User: The target is a putative head tail adaptor, or possibly one domain of it.

Target sequence: MNVNPGELNKRIEIKTFDKKTGESILVRKCWAKITNTSGKEIIKNNVDIESVESRFLVRYSVIPVTKNMEIHFRDMIFDIQYTNEYGYSKQYVEILATFKDWNSK

Starting nanobody, numbered sequentially: QVQLVESGGGLVQPGGSLRLSCVASGFTSRYFRINWFRQAPGKEREFVAGVYWGSGRTYYADSVKGRFTVSRDDAKNTVYLQMNSLKPEDTGVYYCKRQTVRKEYDLWGQGTQVTVSS

Co-folded model of the target and the binder:
């Protein structure tokens, strides 16, 4: 699988949740390629609900990204659903993550 | 403008159950998760349970796992904490907290008292 390193041009933070304190703790800052894979709109009681799924491609790190972690990008926090190690040489990790947004009409 | 209101607390005997509600009003911004915390007199506030809003995935402090369940009703903008097999150690004021991208926009409710005693 070919990866163009120049496409990792979005700055993200990966954080983990500390169950003892209830705080998010920074794991690392990194560059990512971000691709939106799906969006889903649900209308209930005149309130729009949007669920967005995105793929984040980042460089491999010896500290693994796990499903207990979250991605911060701009003003959005994404809930990590799935991670996958790219290639044979531990060069990249692909992260599938979602967020849900509420809008009032 | 935006408020979180907890309800459903009360006095219950050991082994009993309660269902807490956390209702959000003025909902106009993204949020990441809703957490429940509790505070016993003279102690620090501690995490109890929570839910990631996007996925619906729930998570629990070890002390309540298997006894408490978080759920949500998107249509009512409400998060529930079902508390079963209650113990005296569960006594305290229970707060819900909306957590967002920036800590300064996090929002706490006023709390609801839960008392577990014979």
């Amino acid at each position: 699988m070919n990866v163009n390193p120049g496409e990792l041009n979005k700055r993200i933070e990966i954080k983990t949740f500390d169950k003892k304190t209830g705080e998010s703790i920074l794991v690392r800052k990194c560059w990512a390629k971000i691709t939106n894979t799906s969006g889903k709109e649900i209308i209930k009681n005149n309130v729009d609900i949007e669920s967005v799924e995105s793929r984040f491609l980042v460089r491999y790190s010896v500290i693994p990204v796990t499903k207990n972690m979250e991605i911060h990008f701009r003003d959005m926090i994404f809930d990590i659903q799935y991670t996958n190690e790219y290639g044979y040489s531990k060069q990249y990790v692909e992260i599938l993550a979602t967020f849900k947004d509420w809008n009032s009409k | 403008q935006v408020q979180l209101v907890e309800s459903g607390g009360g006095l219950v005997q050991p082994g009993g159950s309660l269902r807490l509600s956390c209702v959000a009003s003025g909902f106009t911004s993204r949020y990441f998760r809703i957490n429940w915390f509790r505070q016993a007199p003279g102690k620090e506030r501690e995490f109890v349970a929570g839910v990631y809003w996007g996925s619906g995935r729930t998570y629990y402090a070890d002390s309540v796992k298997g006894r408490f369940t978080v759920s949500r009703d998107d249509a009512k903008n409400t998060v529930y904490l079902q508390m079963n097999s209650l113990k005296p150690e569960d006594t305290g004021v229970y707060y819900c907290k909306r957590q967002t991208v920036r800590k300064e926009y996090d929002l706490w409710g006023q709390g609801t008292q839960v008392t577990v005693s014979s």

Model: All structures and binding outcomes here come from computation, not from experiment.

User: What happens with F32L, R33L, G54A and Y59R as the first step?

Model: The variant scores far below the start and has no reliable pose. In CDR1, the original Arg33 lies against the target's Phe17, hydrogen-bonds to Ser24 and forms a salt bridge with Glu70. Leucine can make neither polar bond. The nanobody's Phe32 and Tyr59 also rest on the target, at Ile77 and Phe17 respectively, so several losses may contribute.

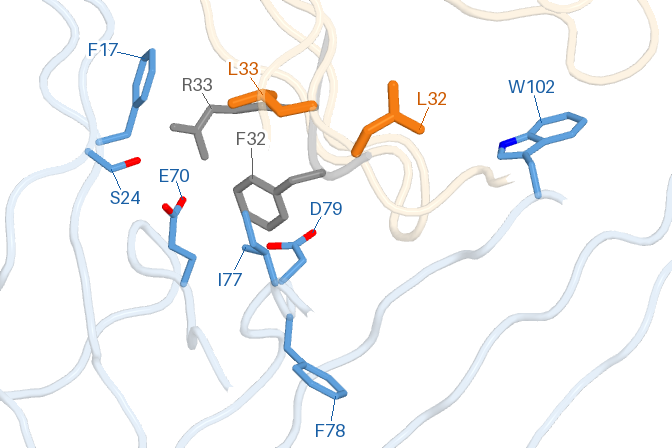
R33L and F32L are overlaid on the starting pose near Phe17, Ser24, Glu70 and Ile77, with old side chains gray, new ones orange and target residues blue. In every panel, a dashed line is a polar contact in that particular model; the text counts only contacts that most of the models share.

User: What about N35V, Y52D, Y59F and Y105G?

Model: This set is predicted to strengthen binding and becomes the best design so far. Phe59 in CDR2 keeps tyrosine's contact with the target's Phe17, while Val35 leaves that ring and grazes Gly22. Asp52 gives up packing on the target's Asp79 and sits near the like-charged Glu70. Position 105 has no stable contact either way. The pose shifts, adding a hydrogen bond from the nanobody's Arg57 to the target's Asn68 backbone, but the contacts single out no mutation as the cause.

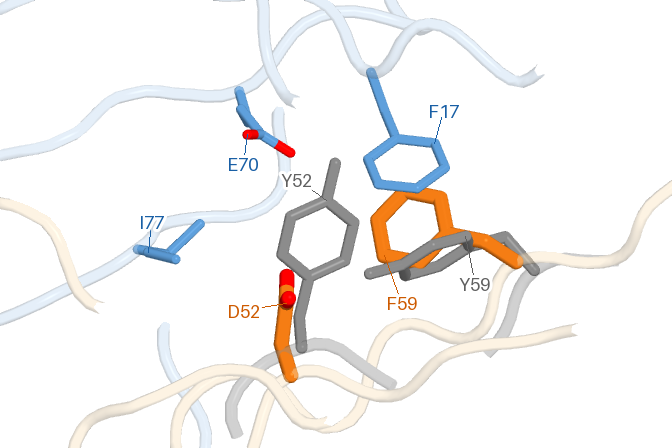
Y52D and Y59F appear near Phe17, Glu70 and Ile77, with the old binder overlaid on the new pose.

User: And G54S with R57N, both in CDR2?

Model: The pair is computed to be unfavorable, and its placement is uncertain. Gly54 only brushes the target's Lys100, but Arg57 bonds to the Asn68 backbone and pairs with Asp79. Shorter, uncharged asparagine cannot form that salt bridge, which may be the cost.

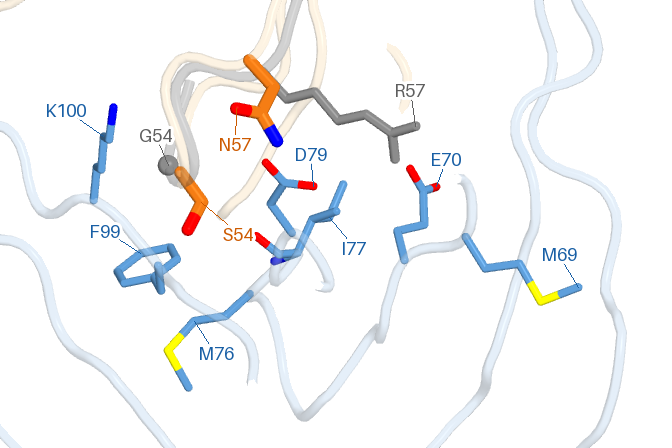
R57N and G54S are overlaid on the earlier pose near Glu70, Asp79 and Lys100.

User: How do Y31L, G54L, G56M and R57Y fare?

Model: They score far below the best design so far, with no dependable pose. Arg57's charge goes again, along with the Tyr31 ring that lies on the target's Asp75 and Phe99. Two CDR2 glycines with little or no target contact also become bulky, possibly straining the loop.

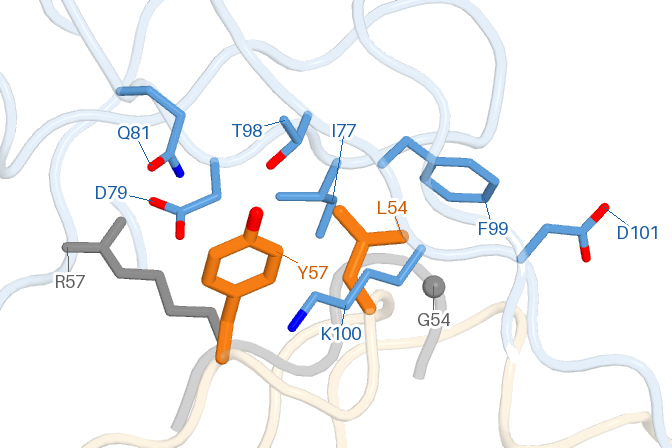
R57Y and G54L are overlaid on the earlier pose near Asp79, Gln81 and Lys100.

User: What does V101Q do in CDR3?

Model: It scores about level, so valine stays. Val101 touches the target's His72 and Asp75, whereas glutamine keeps only His72. New backbone hydrogen bonds from nanobody positions 53 and 54 to the target's Trp102 may offset the loss.

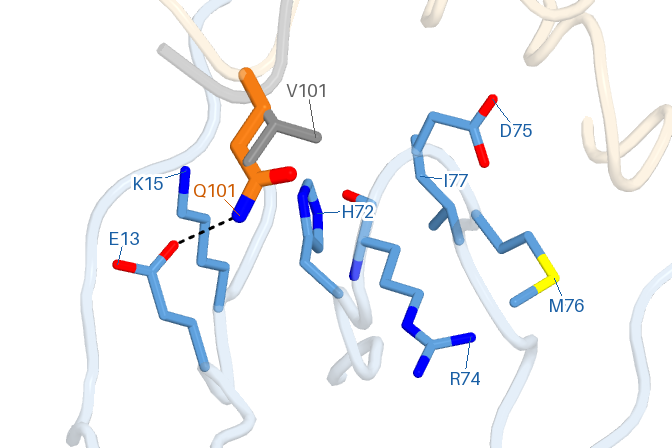
V101Q is shown near His72, Asp75 and Ile77.

User: Next is W53R, in CDR2.

Model: Arginine is computed to be favorable and is carried forward. Trp53 hardly reaches the target's Trp102. Arg53 packs against that residue and hydrogen-bonds with it through both its side chain and its backbone. A long, flexible hydrogen-bond donor seems to suit this spot better than a rigid ring.

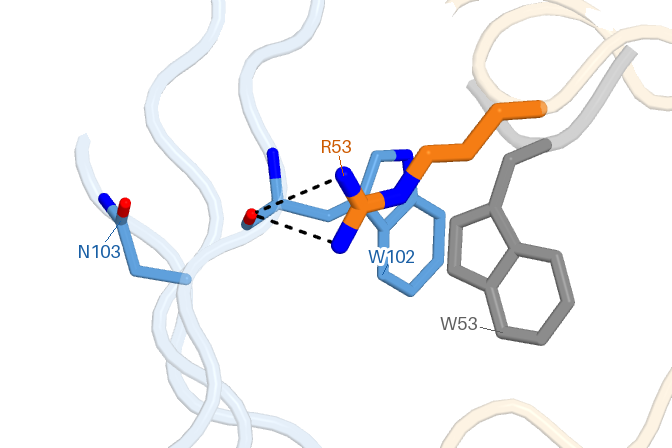
W53R appears beside Trp102 and Asn103, with the old binder overlaid on the new pose.

User: Does R102H make a difference?

Model: Predicted binding is essentially unchanged, and arginine is retained. The nanobody's Arg102, in CDR3, has no lasting contact at this stage, while histidine hydrogen-bonds to the target's Asp75. An added bond need not bring a net gain, perhaps because it only replaces bonds to water.

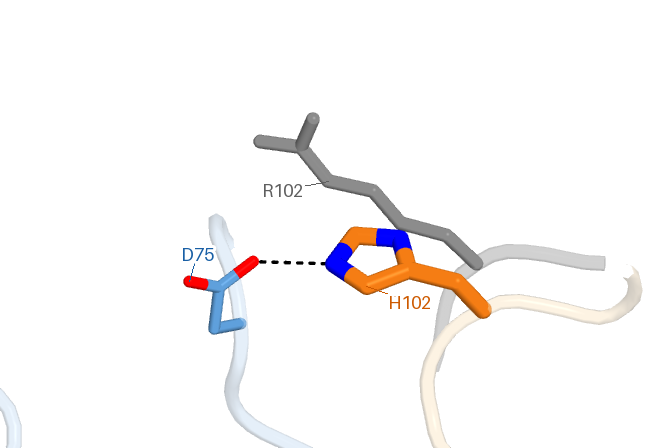
R102H is shown beside Asp75.

User: How about R53F?

Model: Phenylalanine is predicted to weaken binding sharply, so Arg53 stays. The ring still rests on the target's Trp102, but the hydrogen bonds disappear. With tryptophan also scoring below arginine, this suggests that the position needs polar bonding as well as packing.

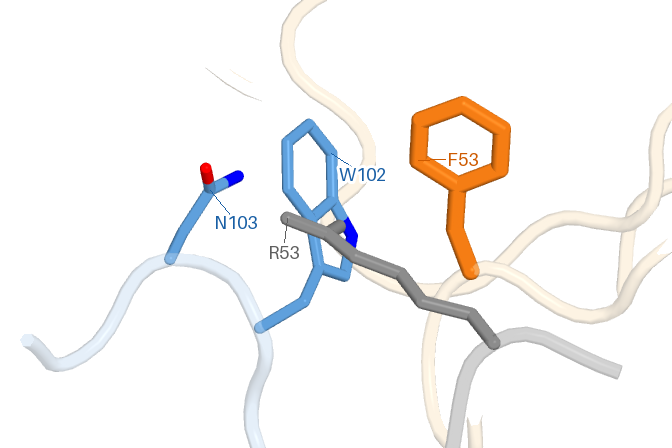
R53F is shown near Trp102 and Asn103.

User: What if G54D comes with K97N?

Model: That is computed to be highly unfavorable and yields no trustworthy pose. Gly54 skims the target's Asp79, Lys100 and Trp102, so aspartate could bring a negative charge up against Asp79. In CDR3, replacing Lys97 removes a salt bridge to the target's Glu23. Either change could be responsible.

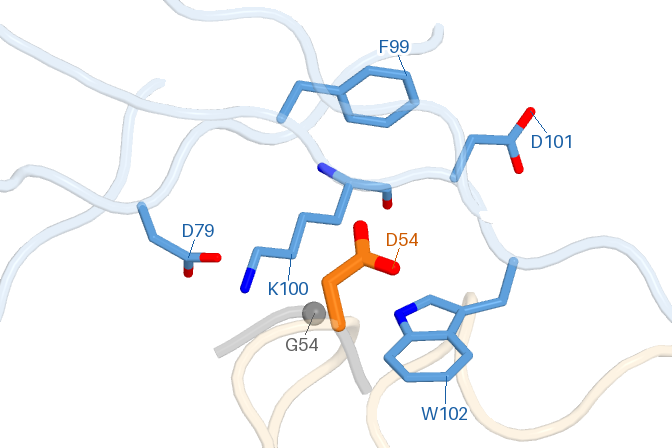
G54D is overlaid on the earlier pose near Asp79, Lys100 and Trp102.

User: And G54N with T100G?

Model: This pair scores above the best design so far and takes its place. Asn54 hydrogen-bonds to the target's Asp79 and lies against Lys100. Unlike aspartate, its neutral amide can donate a bond to that acid. In CDR3, Thr100 has no consistent contact, and glycine just grazes the target's Ile77. As the pose shifts, the nanobody's Arg53 leaves Trp102 for Ile77 and a salt bridge with Glu70, while Tyr31 settles on Trp102. The two mutations share the credit.

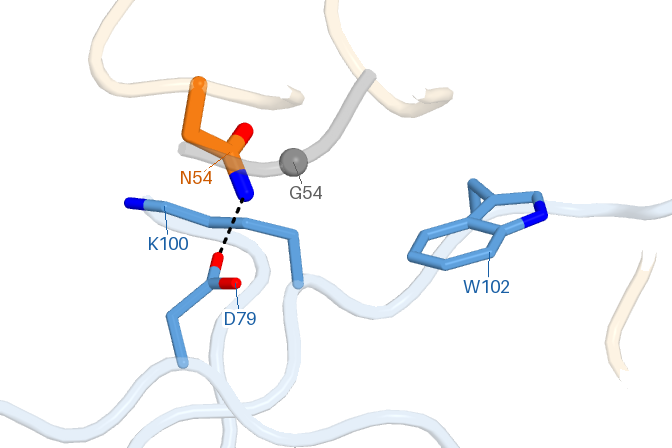
G54N is shown near Asp79, Lys100 and Trp102.

User: What comes of V101F?

Model: It is predicted to weaken binding, and valine remains. Val101 now sits on the target's Asp75 and Ile77. Phenylalanine lies against Phe99 and Lys100 instead, with a backbone-to-backbone hydrogen bond to Ile77. Since glutamine was tolerated earlier, the bulky ring may simply fit the original site poorly.

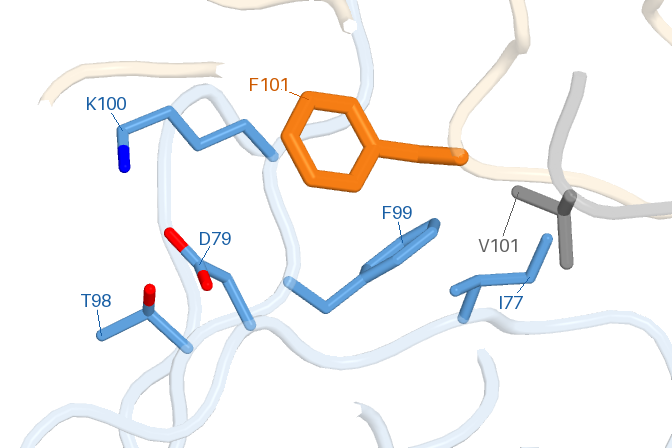
V101F appears near Ile77, Phe99 and Lys100, with the old binder overlaid on the new pose.

User: How does F59V compare?

Model: Valine scores below phenylalanine and is dropped. It still touches the target's Phe17 and adds Lys19, which also gains a salt bridge from the nanobody's Asp62. However, the pose moves and Arg57 loses a hydrogen bond to the target's Asn68. A broad ring against Phe17 may hold CDR2 in place better.

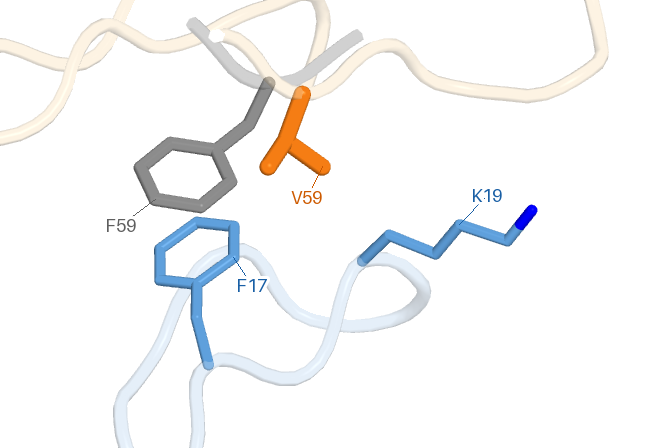
F59V is shown beside Phe17 and Lys19.

User: Consider F32L, V101W, K103Y and D106S.

Model: Together they are computed to be strongly unfavorable. Leu32 loses phenylalanine's contact with the target's Trp102. In CDR3, Trp101 and Tyr103 only skim the target's Asp75, giving up valine's packing and lysine's salt bridge to Glu23. Ser106 removes a like charge near Glu23, but any benefit is outweighed. The pose also shifts, and the nanobody's Arg57 loses its bonds to Asn68.

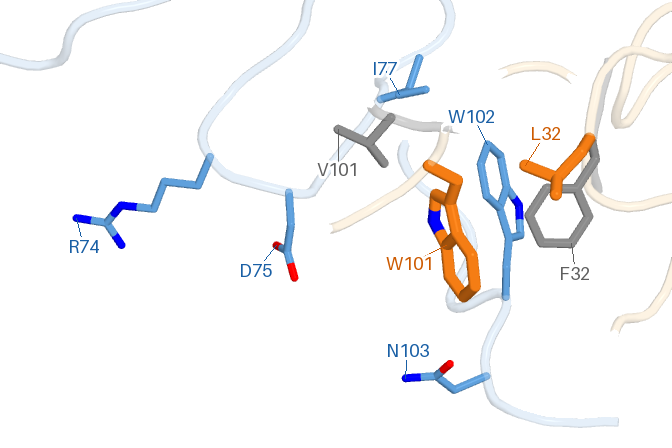
V101W and F32L are shown near Asp75, Ile77 and Trp102.

User: What about R33M, K97V, Q99H and D106Y?

Model: The variant scores far below the best design so far and cannot be placed with confidence. It replaces Arg33, which engages the target's Phe17, Ser24 and Glu70, as well as Lys97 and Gln99, which bond to Glu23 and Ser24 respectively. Losing so much of this polar network probably outweighs removing Asp106's charge near Glu23.

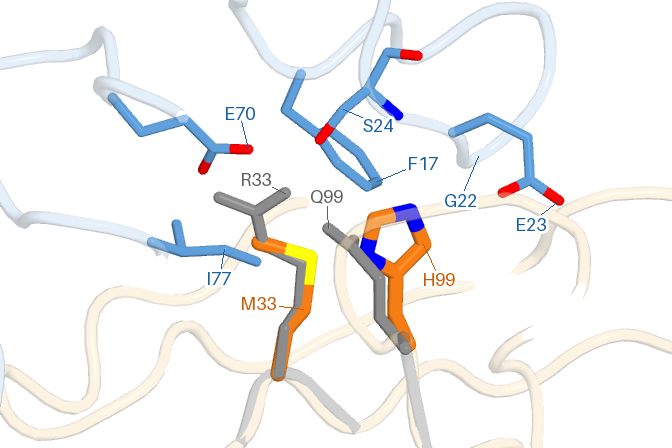
Q99H and R33M are overlaid on the earlier pose near Phe17, Glu23, Ser24 and Glu70.

User: And Y31N with D106R?

Model: A large loss of binding is predicted. Tyr31 lies on the target's Lys100 and Trp102, whereas asparagine touches Met76 and Phe99 and bonds to the backbones of Ile77 and Lys100. Arg106 finds no stable partner. In the shifted pose, the nanobody's Phe32 leaves Trp102 and Arg53 loses Glu70 and Ile77, so the new bonds apparently come at the expense of more useful contacts.

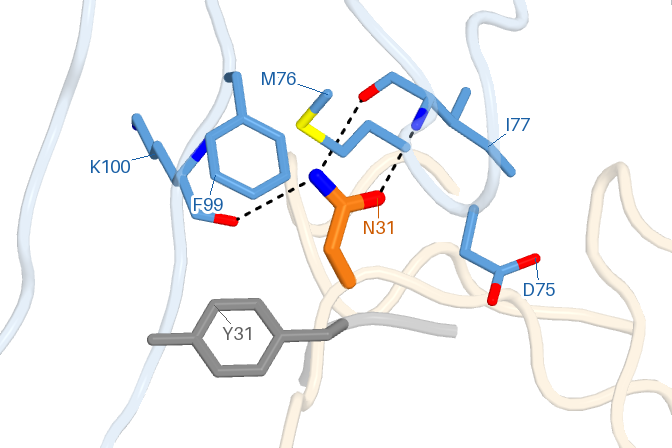
Y31N appears near Met76, Ile77, Phe99 and Lys100, with the old binder overlaid on the new pose.

User: What do Y31E and R33F do?

Model: They score far below the best design so far, leaving no credible pose. Glutamate removes the ring that lies on the target's Trp102, and phenylalanine cannot reproduce arginine's bonds to Ser24 and Glu70. Every replacement of Tyr31 or Arg33 fares badly, though always alongside other mutations.

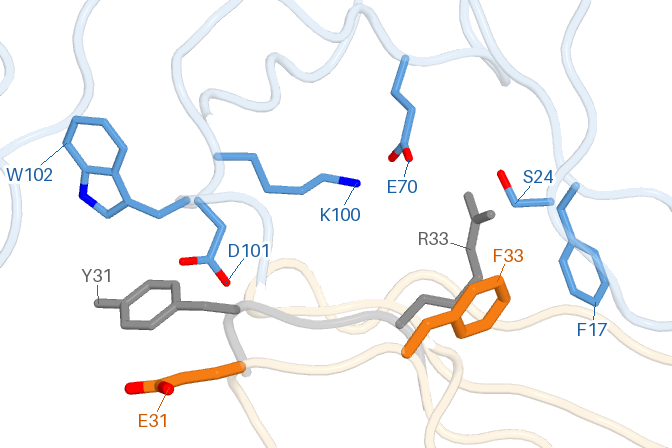
R33F and Y31E are shown near Phe17, Ser24, Glu70 and Trp102.

User: Which design is best overall?

Model: The one carrying N35V, Y52D, Y59F, Y105G, W53R, G54N and T100G. It scores far above the start, although its predicted interface is only moderately confident.

Final sequence: QVQLVESGGGLVQPGGSLRLSCVASGFTSRYFRIVWFRQAPGKEREFVAGVDRNSGRTFYADSVKGRFTVSRDDAKNTVYLQMNSLKPEDTGVYYCKRQGVRKEGDLWGQGTQVTVSS

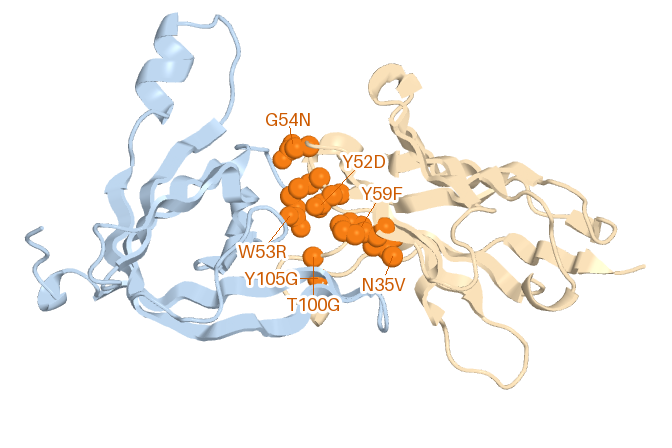
The final complex has the target in pale blue, the nanobody in pale orange and the changed side chains as orange spheres.

User: What does this target want from a binder?

Model: The predictions favor positive charges facing its acidic residues: Arg33 at Glu70, Arg53 at Glu70 and Asp79, and Lys97 and Lys103 at Glu23. They also favor hydrogen-bonding side chains, with Asn54 at the target's Asp79, Arg57 at Asn68 and Gln99 at Ser24. Aromatic rings complete the interface, with the nanobody's Tyr31 and Phe32 on Trp102, and Phe47 and Phe59 on Phe17.

Single mutations give the clearest guidance: avoid an aromatic ring at nanobody position 53, phenylalanine at 101 and valine at 59. Combined mutations suggest, less firmly, avoiding an acid at 54 and keeping Tyr31, Arg33 and Arg57.